Q: How does a binder grip a surface where acidic loops, small polar groups on exposed strands and greasy patches on helices lie side by side? That is the problem at this site on bacterial ribosome-binding factor A, and the binder is a nanobody.

The target sequence is: MLTQDVCQKVAAIVGQELSQRFAGQLVFDPITVIPAVDEYGDGDGEEYLRVMIVFEGDQDALDARWTSGLIRRIRPKLFDAGVTAFPSLSFVEKSEWPRLERSLKRASA

The starting nanobody is: QLQLVESGGGLVQAGGSMRLSCAASRNIVFYVVGWHRQAPGKQRELVAKIKDDRTKYADSVKGRFTISRDNTKNTVYLQMNSLKVEDTAVYYCAAYLFDGSLEYWGQGTQVTVSS

A: It has to cover nonpolar surface while finding partners for the polar groups it buries. All structures and outcomes here come from computer prediction, with no experiment behind them. Each candidate is built on the running best and compared with it. Numbering is sequential along each chain, not by an antibody scheme.

Q: In the nanobody's CDR1, V32 only grazes target Y40. What does V32->R do?

A: Predicted affinity stays about level, so the start remains the running best. The arginine forms a salt bridge with target E39 and rests on Y40, but it also sits near the target's positive R50. Attraction and repulsion may cancel.

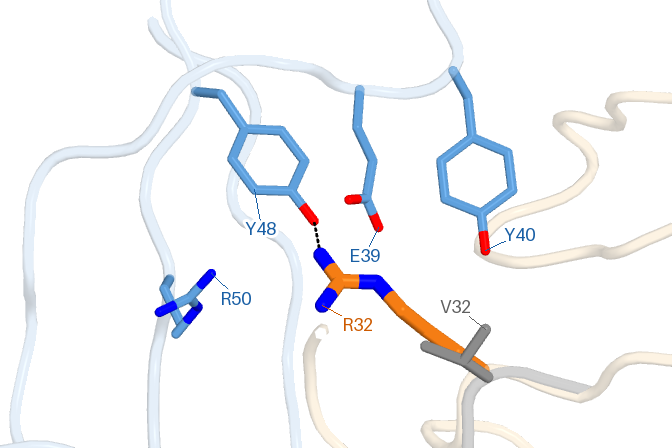
V32->R beside target E39, Y40, Y48 and R50, with the old side chain gray, the new one orange and target residues blue. Dashes in these pictures mark polar contacts in a single prediction; the text follows the consensus of the predictions, so the two can differ.

Q: R54 in CDR2 makes a salt bridge with target D38, lies against Y40 and Y48, and hydrogen-bonds to S88. What about R54->L?

A: The candidate is predicted to bind worse and is dropped. It has no reliable placement on the target, so new contacts cannot be read. Leucine can supply neither the charge nor the hydrogen bond, which plausibly accounts for the loss.

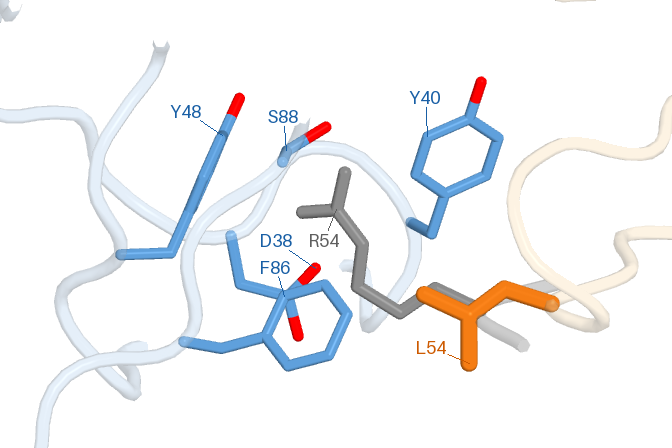
R54->L with target D38, Y40, Y48, F86 and S88.

Q: And R54->G, at that same spot by target D38?

A: Predicted affinity falls, and R54 stays. Glycine makes no lasting contact, and binder R26 loses its salt bridge to target D60, although CDR3 picks up contacts with target L100 and E96. Both swaps suggest that this acidic, aromatic patch suits a long, positive side chain.

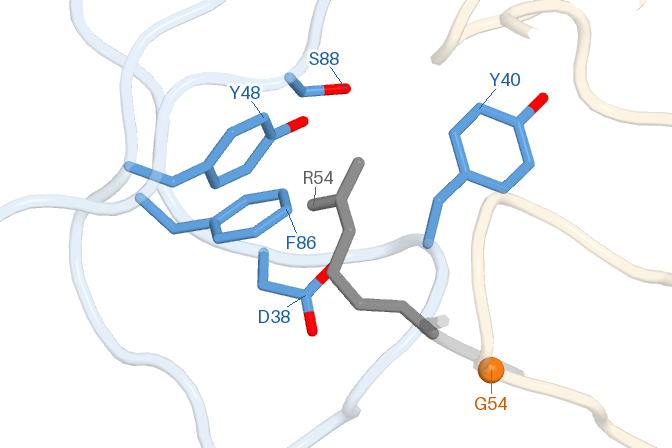
R54->G with target D38, Y40, Y48, F86 and S88.

Q: F30 in CDR1 rests on target T67 and F91, while L102 in CDR3 just brushes target R99. How does F30->Y + L102->Y fare?

A: The modelled interaction gets weaker, so neither is kept. Y30 meets target L62, S90 and F91, and Y102 lies against target R99, but binder N27 loses its hydrogen bond to the target's L62 backbone. Added bulk may displace CDR1, though neither swap can be blamed individually.

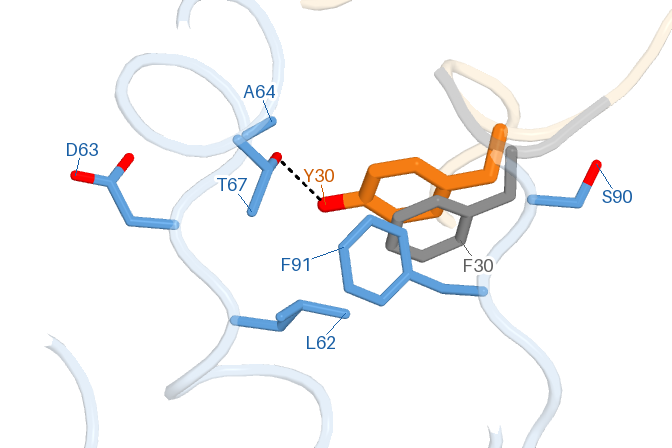
F30->Y among target L62, D63, A64, T67, S90 and F91.

Q: V29 in CDR1 sits against target S68, and L97 in CDR3 hardly reaches target S90, F91, V92 and L100. What comes of V29->Y + L97->F?

A: Predicted affinity rises, making this the running best. F97 settles onto target S90, V92 and L100, while Y29 only skims target T67, S68 and I71. Binder F98 trades target L100 for R50, binder D99 hydrogen-bonds to target S103, and binder L102 meets target E96. The F97 ring may fill space between strand and helix, but the pair shares the credit.

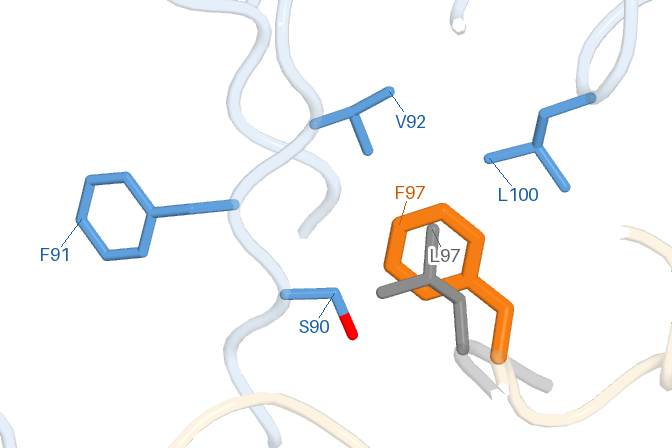
L97->F with target S90, F91, V92 and L100.

Q: Binder F30 now lies across target T67, L89, S90 and F91. What happens with F30->N?

A: This one is predicted to bind worse and is set aside. N30 contacts target S90 and F91 and hydrogen-bonds to the F91 backbone. However, the bonds from binder N27 to target L62 and from binder R54 to target S88 disappear. The new bond may not repay those losses and the missing ring.

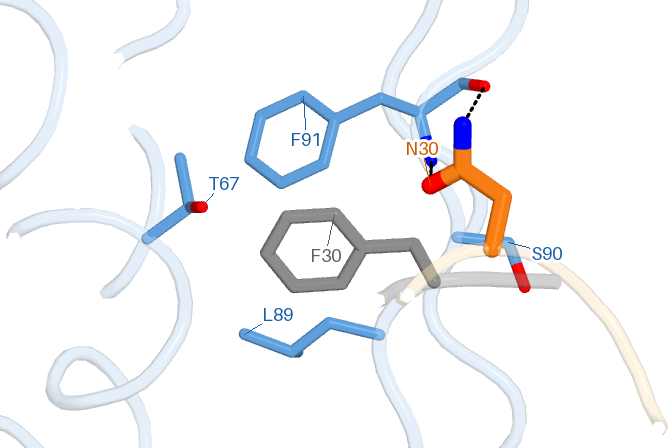
F30->N with target T67, L89, S90 and F91.

Q: D99 in CDR3 hydrogen-bonds to target S103. What if it changes too, in F30->N + D99->I?

A: The prediction is roughly a tie with the running best, which stands. N30 bonds to target S90 and the F91 backbone, while I99 finds no stable partner. Binder F97 and F98 gain contacts along the helix bearing target E96, L100 and S103, but binder N27 lets go of target L62, A64 and T67. Since F30->N alone loses ground, D99->I seems to compensate, perhaps by letting CDR3 shift.

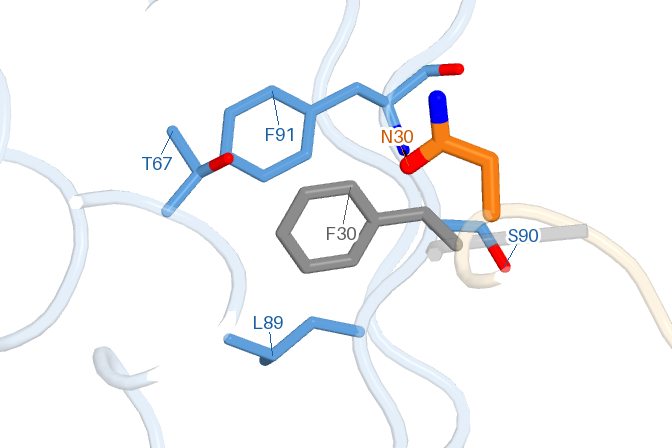
F30->N, from the paired swap, with target T67, L89, S90 and F91.

Q: Y31 in CDR1 has only a glancing contact with target Q59. What does Y31->A give?

A: Predicted affinity falls sharply, and Y31 is retained. No dependable bound arrangement emerges. The tyrosine's faint contact does not explain so large an effect; its ring may support the shape of the binding loops.

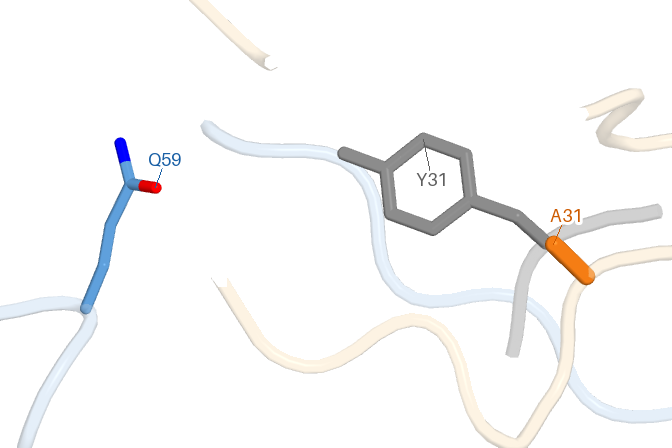
Y31->A near target Q59.

Q: Back at binder F30, on target T67 and L89 through F91, what about F30->L?

A: The modelled interaction weakens, so the swap is discarded. Leucine touches target Q59, L62 and F91, and binder K51 and R54 both lose hydrogen bonds to target S88. A different fit in CDR1 may disturb CDR2.

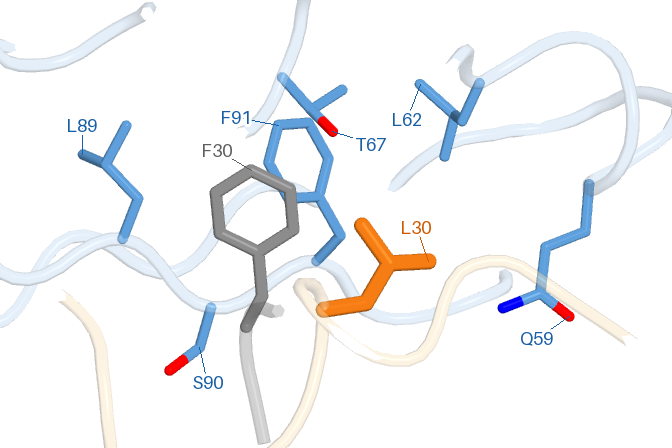
F30->L with target Q59, L62, T67, L89, S90 and F91.

Q: And if leucine's isomer replaces that same ring, in F30->I?

A: Predicted affinity is about unchanged, and the running best stays. The nanobody docks differently, though, with I30 against target S103 and L104. The tie therefore says little about how isoleucine suits the original spot.

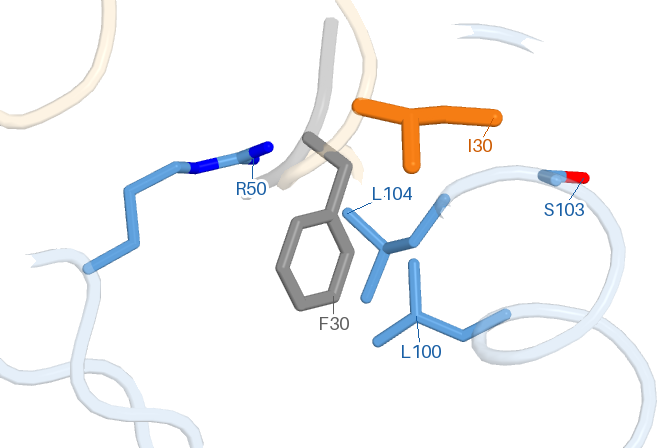
F30->I with target R50, L100, S103 and L104, the old binder superimposed on the new pose.

Q: Binder Y31 grazes target Q59, and F98 in CDR3 presses against target R50, M52 and L104. How does Y31->Q + F98->W turn out?

A: It is predicted to bind worse, and both swaps are left behind. Q31 holds no consistent contact, W98 covers the same residues as phenylalanine, and binder R54 loses its bond to target S88. Removing the Y31 ring may be the cost, in line with the alanine result, but tryptophan could contribute.

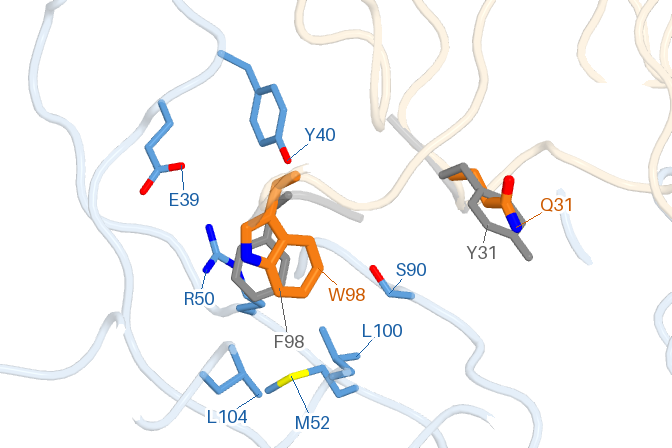
Y31->Q + F98->W with target E39, Y40, R50, M52, S90, L100 and L104.

Q: Binder Y29 skims target T67, S68 and I71. D52 in CDR2 lies against target F86 and S88 and hydrogen-bonds to that serine. What about Y29->L + D52->L?

A: The modelled interaction gets much weaker, and the pair is rejected. The complex is too uncertain to read contacts from. Leucine cannot replace the aspartate's hydrogen bond, which may matter, but the two swaps cannot be separated here.

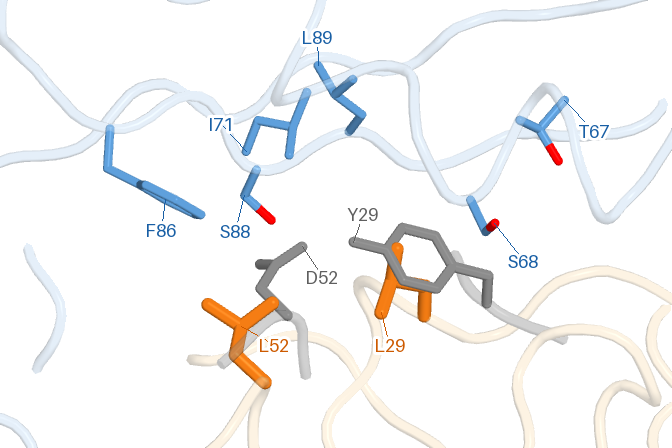
Y29->L + D52->L with target T67, S68, I71, F86, S88 and L89.

Q: Y104 in CDR3 lightly touches target E96. What does Y104->W do?

A: Predicted binding hardly moves, so tyrosine stays. Tryptophan lies more fully against target E96, and binder R54 shifts its packing from target Y48 to D38. Extra ring surface beside a charged side chain probably offers little.

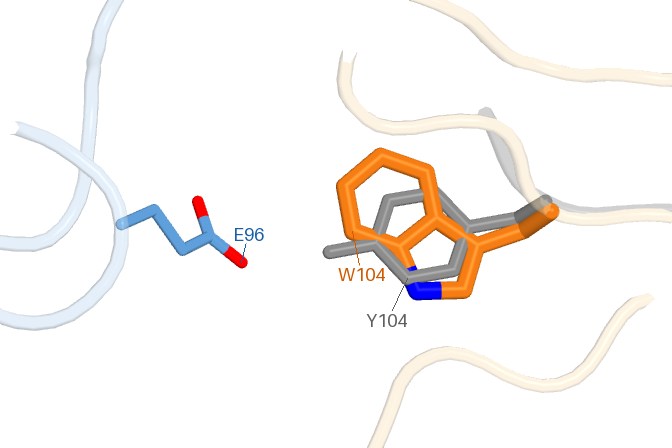
Y104->W beside target E96.

Q: R26 in CDR1 leans on target Q59 and forms a salt bridge with D60. And R26->K?

A: The candidate is predicted to bind about as well and is not adopted. Lysine keeps the contact with target Q59 but not the salt bridge, suggesting that this ion pair contributes little.

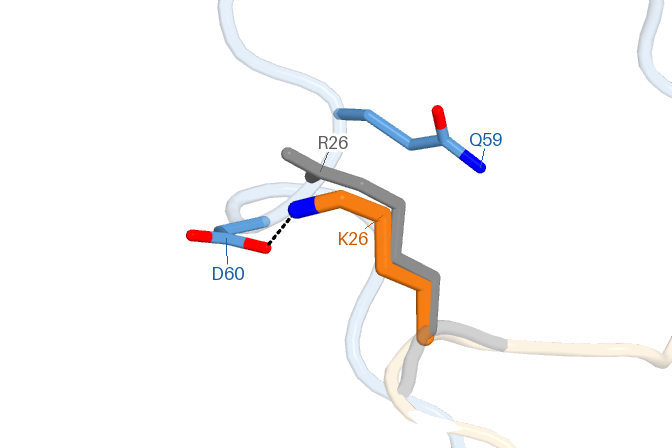
R26->K with target Q59 and D60.

Q: K56 in CDR2 lies along target Y40. What follows from K56->L?

A: There is no clear change in predicted affinity, and K56 remains. Leucine rests on the same ring, so the contact probably depends on the side chain's hydrocarbon more than its charge.

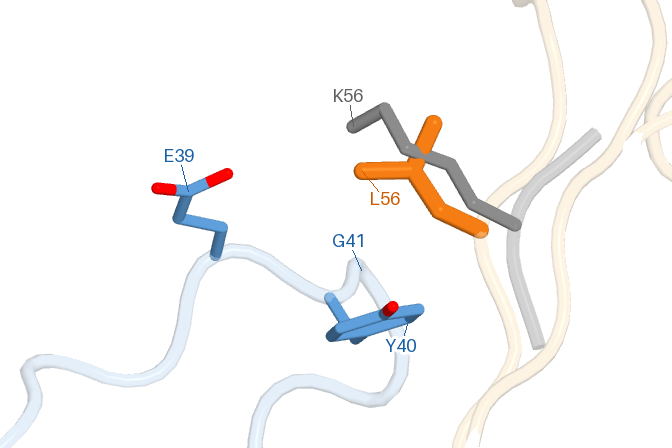
K56->L with target E39, Y40 and G41.

Q: Binder F30 still covers target T67, L89, S90 and F91. How does F30->S fare?

A: The modelled interaction gets stronger, and this becomes the running best. S30 nestles against target S90 and F91, hydrogen-bonding through its own backbone to S90 and also bonding to the F91 backbone. Binder Y29 now settles on target T67, L89 and F91, where F30 used to lie. Serine seems to satisfy the strand while leaving room for the neighbouring ring. The larger asparagine makes similar bonds without that gain at Y29.

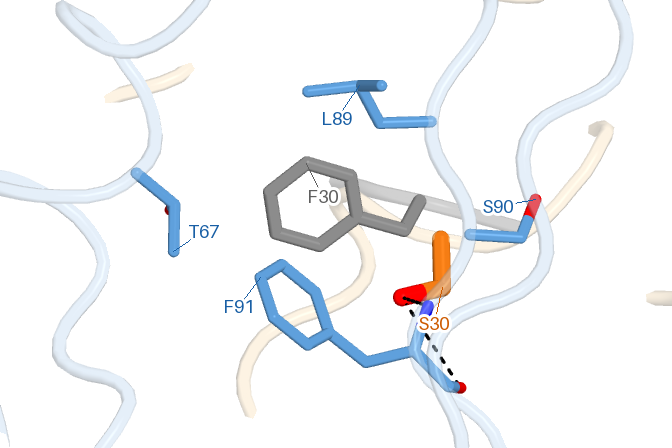
F30->S with target T67, L89, S90 and F91.

Q: Binder D99 hydrogen-bonds to target S103. What if it is lengthened, with D99->E?

A: Predicted affinity holds roughly steady, and the running best keeps D99. Glutamate finds no lasting partner. Binder F97 and F98 gain contacts with target M52 and L100 respectively, while binder R26 parts from target D60 and binder L102 from target E96. As with isoleucine here, the bond to target S103 looks dispensable.

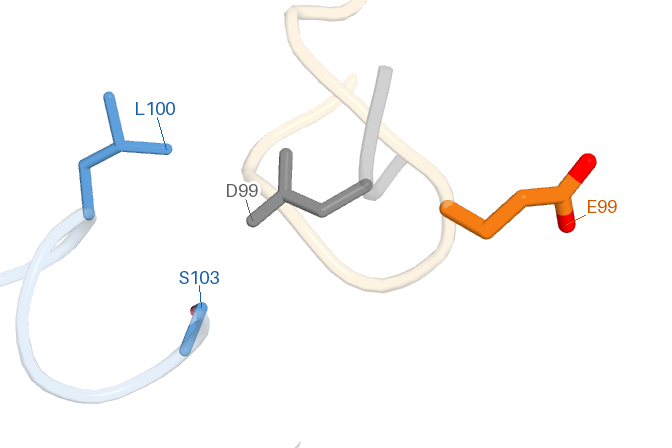
D99->E near target L100 and S103.

Q: L102 in CDR3 now sits against target E96 and R99. What does L102->V give?

A: It is predicted to bind better and takes over as the running best. Valine touches the same residues, so the differences lie elsewhere. Binder Y31 hydrogen-bonds to target E96, binder F97 also reaches that glutamate, and binder T55 forms a backbone-to-backbone hydrogen bond with target G41. The shorter side chain may let the nanobody seat more closely.

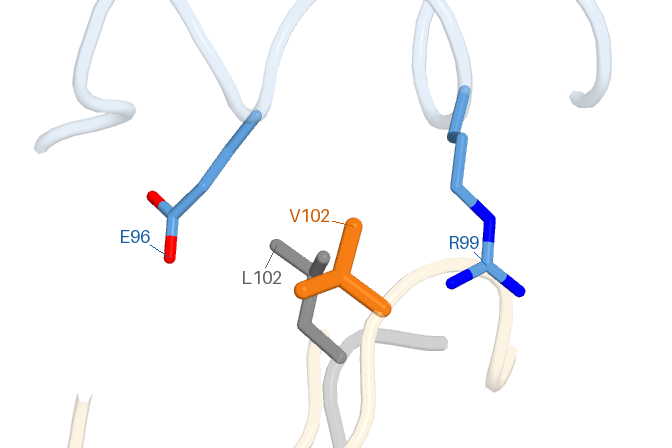
L102->V with target E96 and R99.

Q: K51 in CDR2 hydrogen-bonds to target S88 and the L89 backbone. What happens with K51->D?

A: Predicted affinity falls steeply, so K51 stays. No trustworthy docking is found. Aspartate is shorter and cannot donate lysine's hydrogen bonds, and it puts another negative charge next to binder D52. Any of these could contribute.

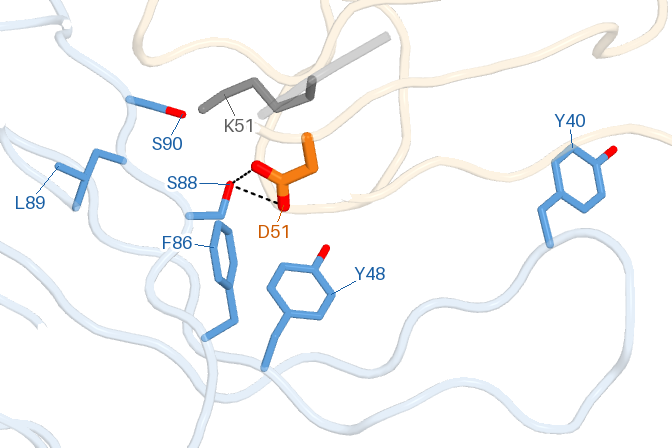
K51->D with target Y40, Y48, F86, S88, L89 and S90.

Q: Which design comes out best overall?

A: The one carrying V29->Y + F30->S + L97->F + L102->V. It is predicted to bind far better than the start, and its interface is modelled with confidence.

Its sequence is: QLQLVESGGGLVQAGGSMRLSCAASRNIYSYVVGWHRQAPGKQRELVAKIKDDRTKYADSVKGRFTISRDNTKNTVYLQMNSLKVEDTAVYYCAAYFFDGSVEYWGQGTQVTVSS

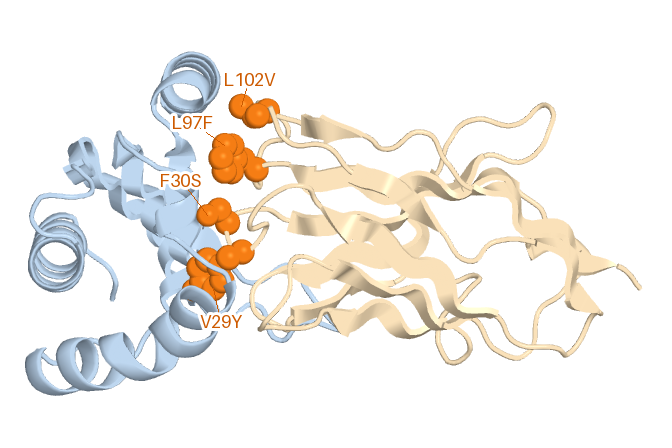
The whole final complex, with the target pale blue, the binder pale orange and the side chains that differ from the start as orange spheres.

Q: So what does this target want from a binder?

A: In CDR2, the predictions favor keeping the polar anchors. K51 donates hydrogen bonds to target S88 and the L89 backbone, and R54 pairs with target D38 amid aromatic rings. Binder D52 also bonds to target S88, though it is only ever changed alongside another residue.

In CDR1, they favor a small serine at 30 against the target's S90 and F91, with binder Y29 covering target T67, L70, L89 and F91. Tyrosine is favored at 31, even when it appears to touch little.

In CDR3, they favor phenylalanine at 97 over target V92 and L100, a gain that comes jointly with binder Y29, and a compact valine at 102 beside target E96 and R99. Binder F98 covers target R50, M52 and L104.

The predictions argue against reversing the charge at binder position 51, removing the arginine at 54 or the ring at 31, and placing leucine or asparagine alone at 30. The single swaps at 26, 32, 56, 99 and 104 make little difference, so a contact gained or lost is not enough to forecast the result. Overall, they favor intact polar anchors, aromatic rings on the nonpolar patches, and neighbours small enough to let those rings settle.